Student: The target is antibiotic biosynthesis monooxygenase from Sphingomonadales.

Target sequence: MAKIVISAQIDLDPAKRDEALRTAQPWIDGALSQPGCIHYDWSADLNNPSRVNVFEEWESEESLAAHFAGPQYAGMLGHIGQSGLIGAVSRKYRVDAEGPVYGDDGKPTEKFG

Starting minibinder: SEEQLRQVQVFAIQAARYAARLKDILENEPDKLSEEEKKLYIYIIKSLLGGVKSMLKTLERAQ

Structure prediction before any mutation:
Amino acid sequence: MAKIVISAQIDLDPAKRDEALRTAQPWIDGALSQPGCIHYDWSADLNNPSRVNVFEEWESEESLAAHFAGPQYAGMLGHIGQSGLIGAVSRKYRVDAEGPVYGDDGKPTEKFG
Amino acid sequence: SEEQLRQVQVFAIQAARYAARLKDILENEPDKLSEEEKKLYIYIIKSLLGGVKSMLKTLERAQ
Repeated sequence: MAKIVISAQIDLDPAKRDEALRTAQPWIDGALSQPGCIHYDWSADLNNPSRVNVFEEWESEESLAAHFAGPQYAGMLGHIGQSGLIGAVSRKYRVDAEGPVYGDDGKPTEKFG
Repeated sequence: SEEQLRQVQVFAIQAARYAARLKDILENEPDKLSEEEKKLYIYIIKSLLGGVKSMLKTLERAQ
């Protein structure tokens, strides 16, 4: 089954962003405990005080579907919505290949396999 | 903006989905949820609707 990667940018009221992220930890912990969650990273952008950068990795479409149907996704959505949400953009990618950036010789490569 | 209205729609749809899920559980599996779990469902629905209200206020002020 193909992994799914999600990249999202969320803009919050800059006066509320840091507190919103700090208090989001229970929803983050909950998502990380869900079957098939590999990564669930919510980070403050140091160069934009409104911006939260989100990176997620899921083992499959099935695990992501369970997340979207579950309480951790809905709870986090509600949490950010009450935290001065200005807007959000997100995209998902279905992974057809993955590999390290650096080969065994220590050199970076854009090639897979 | 169109993106902001799309976010309002996303939140409203999720609130409705969560309310329908709670109704279905209570009707078909009434002992499935503890009182604490029922409170969590209600909290989530309230939070989603709170998000809708907050975003609509922002849209009104942007005019």

Tutor: Every structure and every effect on binding we discuss comes from computation, not experiment.

Student: The first step is F11M, in the binder's first helix. Phe11 has no contacts we can trust, since the starting design has no reliable placement on the target. Would the variant be predicted to bind weaker or stronger?

Tutor: Stronger, most likely, so it becomes the template, the design we build on and compare against. Met11 rests against the target's Leu77. A flexible hydrophobic chain may fit there more easily than a rigid ring.

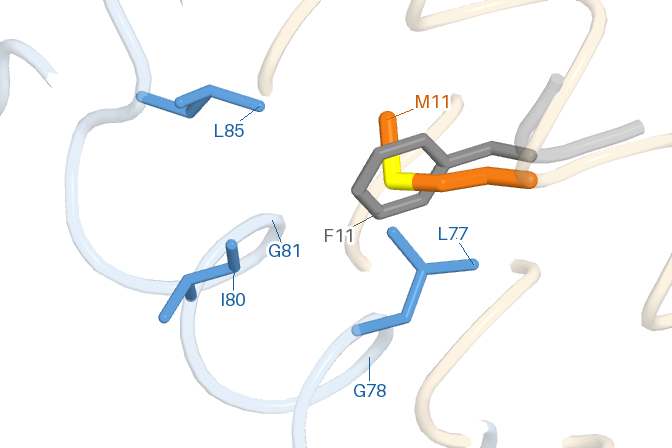
F11M near the target's Leu77, Gly81 and Leu85, with the old side chain gray, the new one orange and target residues blue. These views use one predicted model apiece and draw its polar contacts as dashes; some don't hold up in repeat predictions, and the text doesn't count them.

Student: K57E reverses a charge in the second helix, where Lys57 has no lasting contact with the target. Is that a predicted gain, a loss, or neutral?

Tutor: Neutral, so the template stays. Glu57 makes no lasting contact either, which probably explains why the charge matters so little.

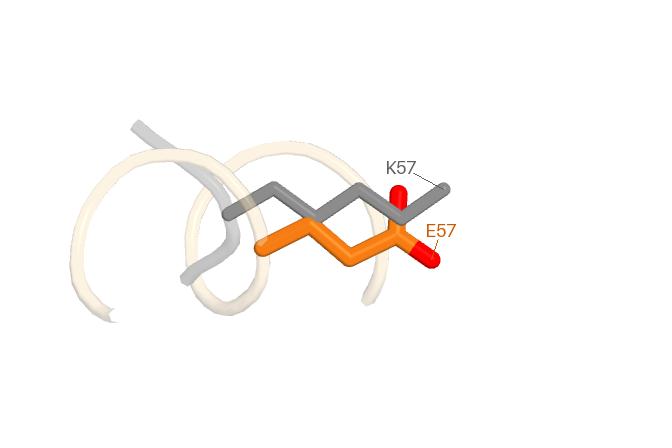
K57E, with no target residue close enough to be drawn.

Student: The binder's Glu3 lies against the target's Gly87 and Ala88 and hydrogen-bonds to the Ala88 backbone. Should E3D go into affinity maturation?

Tutor: It is optional; predicted binding seems unaffected, and we keep Glu3. The shorter Asp3 retains the hydrogen bond but gives up the packing, which apparently contributes little.

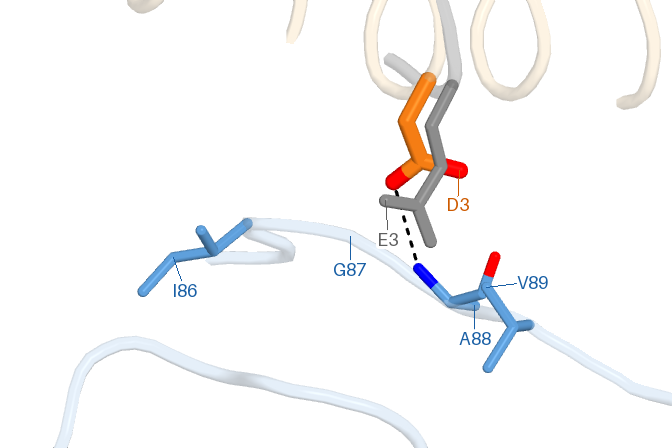
E3D beside the target's Ile86, Gly87, Ala88 and Val89.

Student: And how does E3V, replacing that same glutamate, compare with the template in predicted affinity?

Tutor: It matches the template closely and is not carried forward. Val3 touches the target's Gly87 and loses the bond to Ala88, so that bond looks dispensable too.

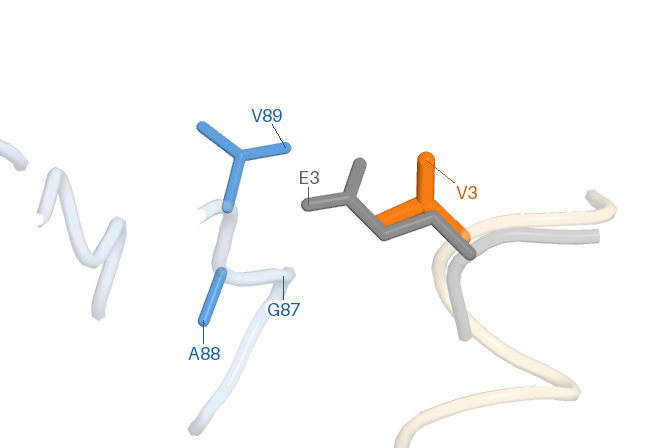
E3V beside the target's Gly87, Ala88 and Val89.

Student: Gly51, in the binder's second helix, only grazes the target's Gly81 and Gln82. Does G51A show enhanced affinity in the predictions?

Tutor: Yes, greatly enhanced, and it becomes the template. Ala51 sits against the target's Gly78 and Gly81. Glycines leave an open patch on a helix that a methyl group can plausibly fill, and alanine also favors the binder's own helix. The whole binder shifts as well: among other changes, its Gln4 trades a hydrogen bond to the target's Ile86 backbone for one to Asp11. The benefit may therefore extend beyond the methyl's own contacts.

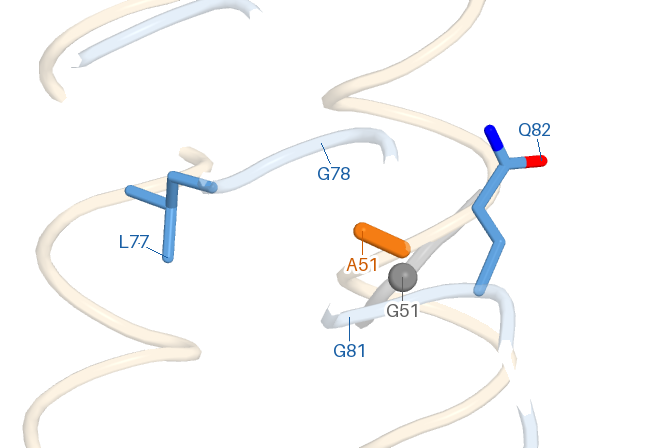
G51A facing the target's Leu77, Gly78, Gly81 and Gln82.

Student: Next is E3R+Q4V+M11F. Glu3 now touches the target's Val89 and forms a salt bridge with Arg91, Gln4 bonds to Asp11 and touches Gly87, and Met11 contacts Leu77 and Leu85. Is the interaction likely to be reinforced?

Tutor: No, likely undermined, and severely, so we keep the template. Arg3 loses the salt bridge, Val4 loses steady contact, and Phe11 touches the target's Leu77, Gly81 and Leu85. The binder moves, and its Gln7 lets go of the target strand from Ala88 to Ser90. Losing those polar attachments could explain the drop, but we cannot blame any single mutation.

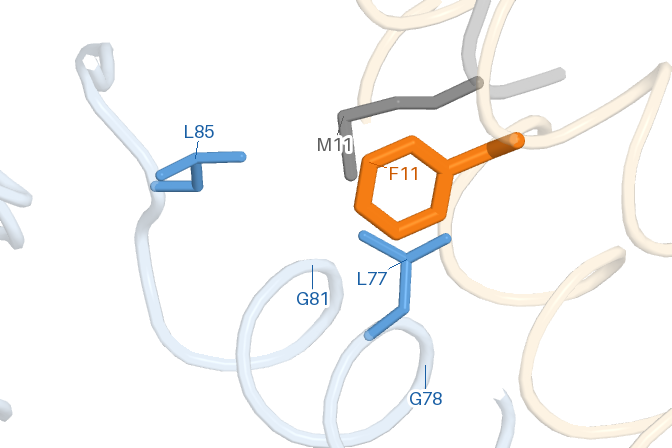
M11F near the target's Leu77, Gly78, Gly81 and Leu85, with the old binder laid onto the new pose.

Student: Ser47, in the binder's second helix, sits against the target's Gly78 and hydrogen-bonds to its backbone and to Gln82. Would S47K be expected to bind weaker or stronger?

Tutor: Weaker, most likely, so Ser47 stays. Lys47 still touches Gly78 and reaches the target's His79 with a hydrogen bond, but serine's bonds are gone. Farther away, the binder's Gln7 loses its bonds to Ser90. A short hydroxyl seems to suit this close approach between helices better than a long chain.

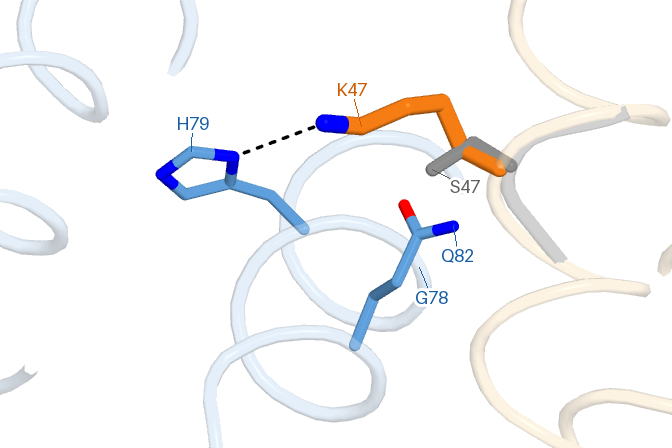
S47K beside the target's Gly78, His79 and Gln82.

Student: Gln7, in the binder's first helix, lies along the target's Ala88 and Val89 and hydrogen-bonds to the backbone and side chain of Ser90. How would you label Q7E: predicted gain, loss, or neutral?

Tutor: Neutral, and the template is unchanged. Glu7 keeps the same contacts, presumably because it has the same reach and can also accept hydrogen bonds.

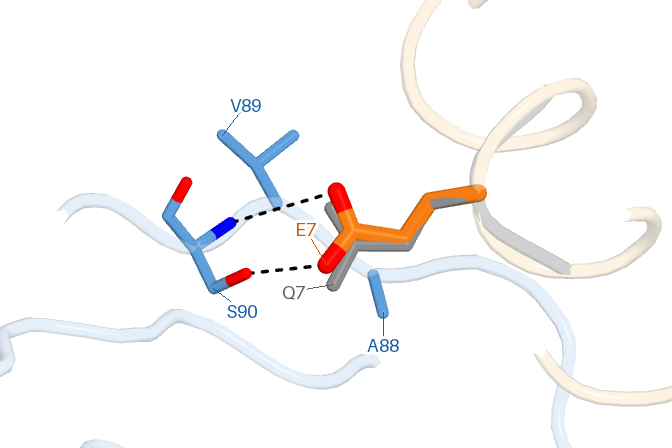
Q7E along the target's Ala88, Val89 and Ser90.

Student: Ile44, in the binder's second helix, nestles among the target's Trp27, Pro71, Ala74 and Gly75. Does I44V belong in affinity maturation?

Tutor: No; it seems to undermine predicted binding. Val44 no longer reaches Pro71, although the binder's Leu40 picks up that contact, and its Gln7 loses part of its hold on the target strand. In this template, the extra carbon of isoleucine may help seat the binder.

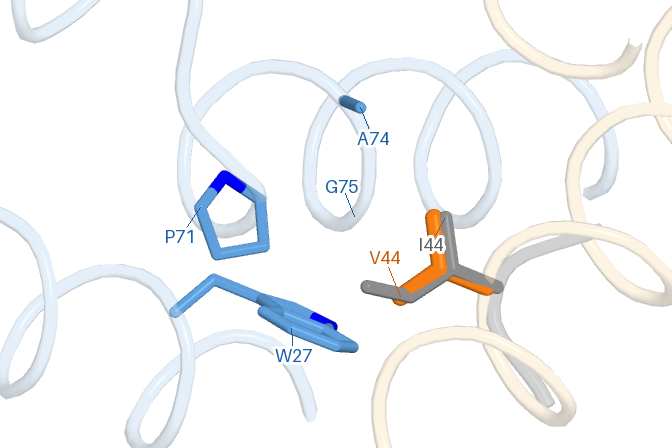
I44V among the target's Trp27, Pro71, Ala74 and Gly75.

Student: Consider Q7E+S47G+L48S. Gln7 holds the target strand, Ser47 bonds to Gly78 and Gln82, and Leu48 covers Ala74, Leu77 and Gly78. How does its predicted affinity compare with the template's?

Tutor: It falls far short and is dropped. The binder no longer has a dependable placement, so there are no new contacts to interpret. Q7E alone is neutral, which points toward the other mutations or the combination. Glycine removes serine's hydroxyl and can loosen a helix, but its effect is not isolated here.

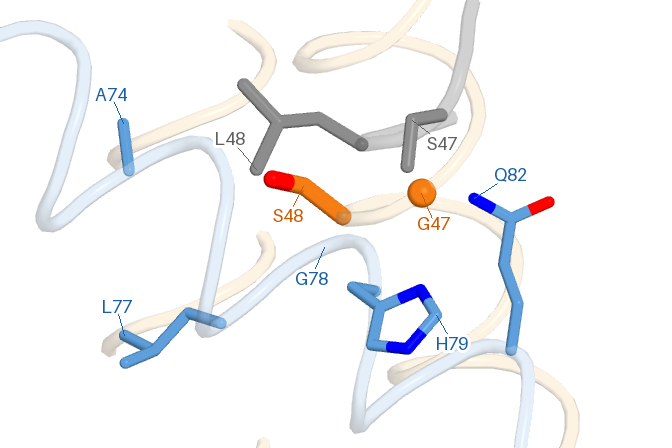
S47G and L48S near the target's Ala74, Leu77, Gly78, His79 and Gln82.

Student: Now Y18N+L22Y+G50A. In the first helix, Tyr18 bonds to the target's Phe68 backbone and contacts Phe68, Tyr73, Ala74 and Leu77, while Leu22 just brushes Ala74. In the second, Gly50 grazes Gln82. Is predicted affinity enhanced?

Tutor: Yes, enhanced, and all three mutations enter the template. Asn18 makes only faint contact, but Tyr22 rests on the target's Ala74 and hydrogen-bonds to the backbone of Gly70, in a loop. Ala50 settles against Gln82. The tyrosine one turn along may make up for the lost one, and alanine may steady the helix, though the credit belongs to the set.

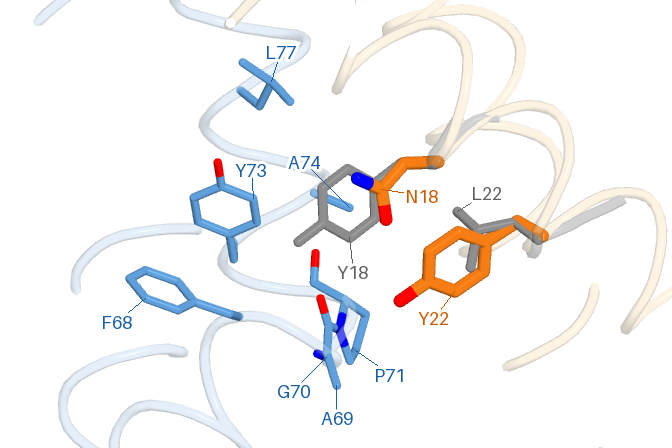
Y18N and L22Y near the target's Phe68, Ala69, Gly70, Tyr73, Ala74 and Leu77.

Student: Arg21, in the binder's first helix, touches the target's Ala69 and hydrogen-bonds to its backbone. Is R21I likely to reinforce the interaction?

Tutor: No, it likely leaves it as is, and we keep Arg21. Ile21 has no persistent target contact, so the arginine's bond appears to add little, perhaps because water competes well for it.

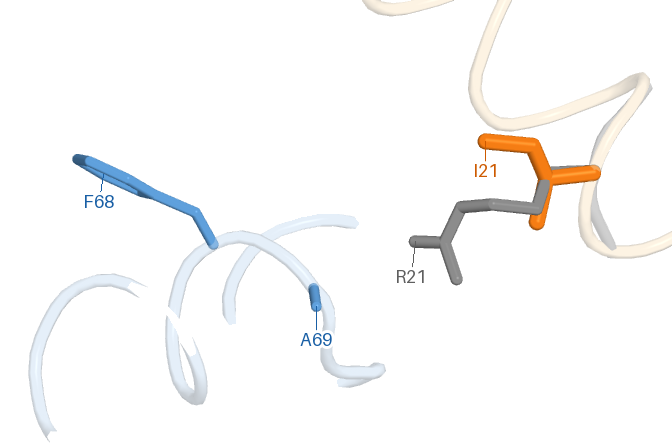
R21I near the target's Phe68 and Ala69.

Student: What about L48S by itself? The binder's Leu48 still covers the target's Ala74, Leu77 and Gly78. Is predicted binding weaker or stronger?

Tutor: Probably neither; it is roughly equal, and the template stands. Ser48 only skims Ala74 and Gly78, and the binder's Ile44 loses some packing, while its Gln14 gains contact with Leu77. That may compensate, but the contacts do not fully explain the tolerance. It makes S47G more suspect in the earlier combination, although the template has since changed.

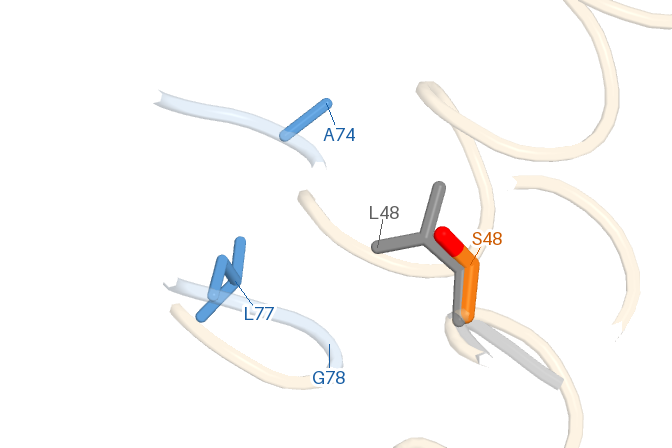
L48S facing the target's Ala74, Leu77 and Gly78.

Student: L40H+A51S+T58L runs along the second helix. Leu40 touches the target's Trp27, Ala51 meets Gly78, Gly81 and Gln82, and Thr58 touches Ile86 and bonds to the Leu85 backbone. Predicted gain, loss, or neutral?

Tutor: Loss, so none is kept. His40 still touches Trp27, Ser51 keeps both glycines but loses Gln82, and Leu58 keeps Ile86 but has no hydroxyl for the backbone bond. That missing bond, or a polar group in the snug spot at position 51, could be responsible; this step cannot separate them.

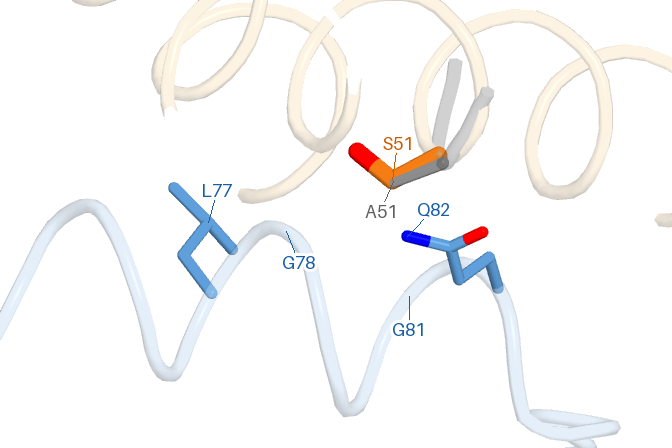
A51S facing the target's Leu77, Gly78, Gly81 and Gln82.

Student: In V8L+R21F+S47H, Val8 starts against the target's Leu85 and Gly87, Arg21 against Ala69, and Ser47 bonded to Gly78 and Gln82. Should this set go into affinity maturation?

Tutor: No; it is predicted to weaken binding. Leu8 keeps only Leu85, and Phe21 hardly reaches Ala69. His47 touches Gly78 and Gln82 and still bonds to Gln82, but not to the Gly78 backbone. The binder's Ser54 and Thr58 also lose their bonds to the target backbone. Bulk at position 47 may push the helix away, which would fit the lysine result, but the other mutations could contribute.

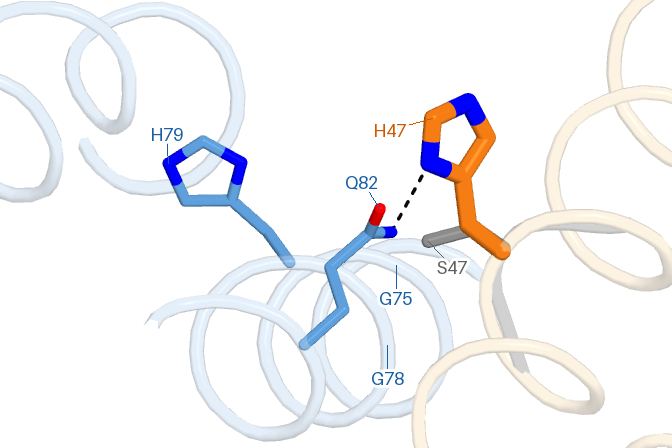
S47H beside the target's Gly75, Gly78, His79 and Gln82.

Student: How does R21Q, a polar replacement for the arginine bonded to the target's Ala69, compare with the template in predicted affinity?

Tutor: It matches closely, so nothing changes. Gln21 just brushes Ala69, and the binder's Gln14 gains contact with Leu77. As with isoleucine, losing the bond seems to cost little.

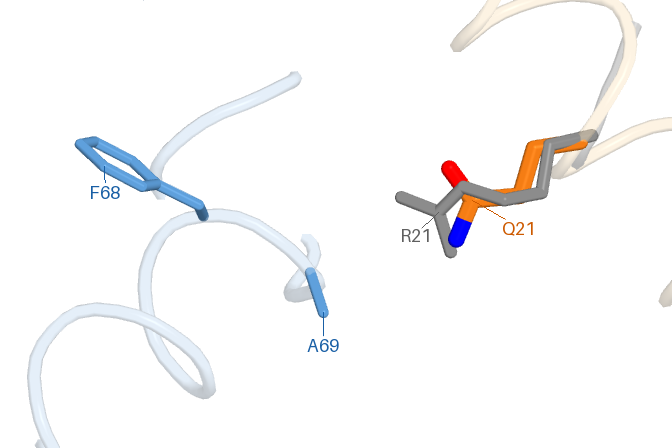
R21Q near the target's Phe68 and Ala69.

Student: Take R21Y+I44V+L48S. Arg21 holds the target's Ala69, Ile44 contacts Trp27, Pro71, Ala74 and Gly75, and Leu48 covers Ala74, Leu77 and Gly78. Do the predictions show enhanced affinity?

Tutor: No, comparable, and the template stays. Tyr21 and Ser48 make only glancing contacts, and Val44 keeps just Ala74. Elsewhere, the binder's Gln14 gains Leu77 and its Ser54 gains Gln82. Since I44V alone hurts in the earlier template, its cost seems to depend on its surroundings. The contacts do not make clear why so much packing can go.

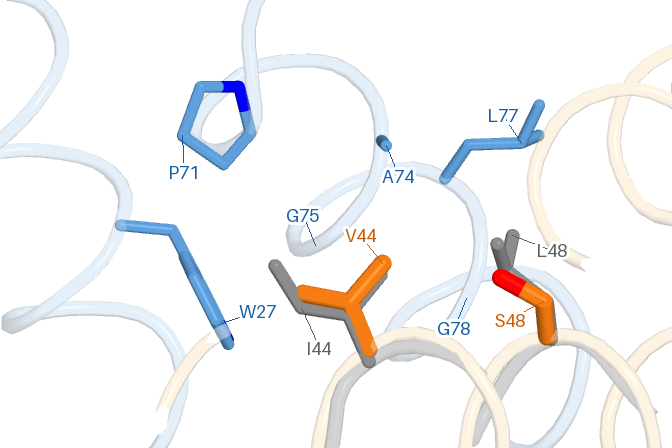
I44V and L48S near the target's Trp27, Pro71, Ala74, Gly75, Leu77 and Gly78.

Student: For E3F+R21L+Y22E, Glu3 begins on the target's Val89, Arg21 on Ala69, and Tyr22 on Ala74 with its bond to Gly70. Is the interaction likely to be reinforced?

Tutor: No, likely undermined by a large margin, so the set is dropped. Phe3 still touches Val89, Leu21 loses steady contact, and Glu22 scarcely meets Ala74 and lacks the Gly70 bond. The binder's Gln7 also loses Val89 and its bonds to Ser90. Positions 3 and 21 tolerate other single mutations, so I suspect the loss of Tyr22, though a bulky Phe3 could also disturb the strand contacts.

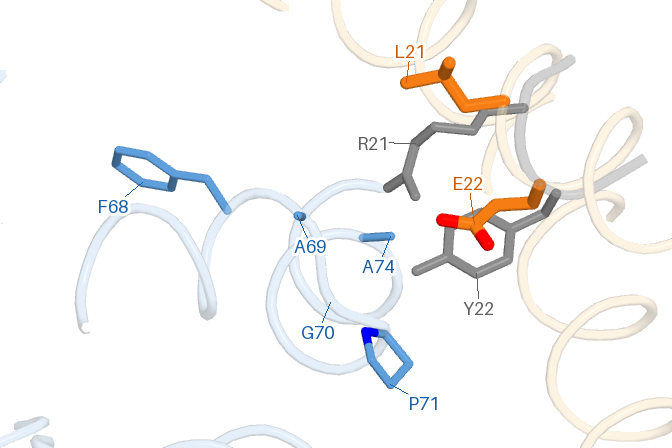
Y22E and R21L near the target's Phe68, Ala69, Gly70, Pro71 and Ala74.

Student: Ser54, in the binder's second helix, hydrogen-bonds to the target's Gly81 backbone. Would S54Q be expected to bind weaker or stronger?

Tutor: Probably neither, so Ser54 stays. Gln54 touches the target's Gln82 and bonds to the backbone of Gln82, Ser83 and Gly84. However, the binder's Ala51 loses Gln82 and its Thr58 loses Ile86, so the gains and losses may cancel.

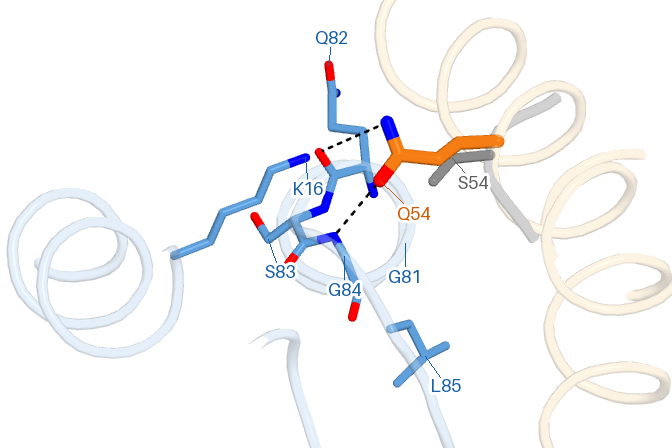
S54Q near the target's Gly81, Gln82, Ser83, Gly84 and Leu85.

Student: Which design comes out best overall?

Tutor: The template carrying F11M, G51A and Y18N+L22Y+G50A. It is predicted to bind far better than the start, with a confidently modelled interface.

Final sequence: SEEQLRQVQVMAIQAARNAARYKDILENEPDKLSEEEKKLYIYIIKSLLAAVKSMLKTLERAQ

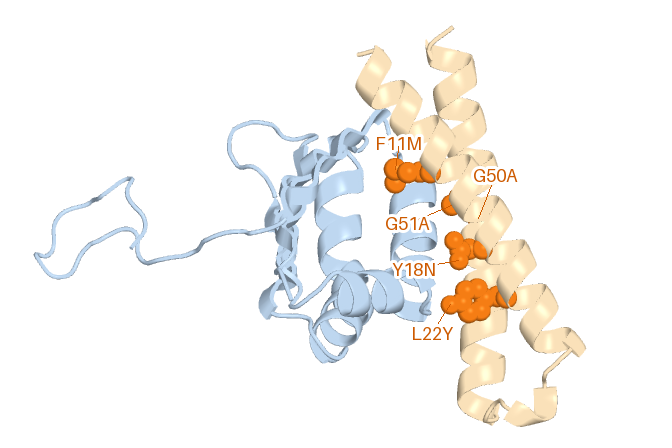
The final complex, with the target pale blue, the binder pale orange and side chains that differ from the start as orange spheres.

Student: So what does this target want from a binder?

Tutor: The predictions favor small residues facing the target's helix around Gly78, Gly81 and Gln82. Alanine at binder position 51 has the strongest support, with serine at 47 supplying hydrogen bonds. On the hydrophobic surface, they favor methionine at 11 against the target's Leu77 and Leu85 and, depending on context, isoleucine at 44 near Trp27 and Pro71. Tyr22 and Ala50 belong to the favored design, though their support comes only from combinations.

Polar side chains appear to secure the edges: glutamine or glutamate at binder position 7 for the target's Ser90, and perhaps Gln4 for Asp11 and Thr58 for the Leu85 backbone. Binder positions 3, 21, 48, 54 and 57 each tolerate the single mutations tried, even where contacts vanish.

The predictions argue against glycine at binder position 51, lysine and possibly any bulky residue at 47, and combinations that remove Tyr22 or pull Gln7 off the target strand.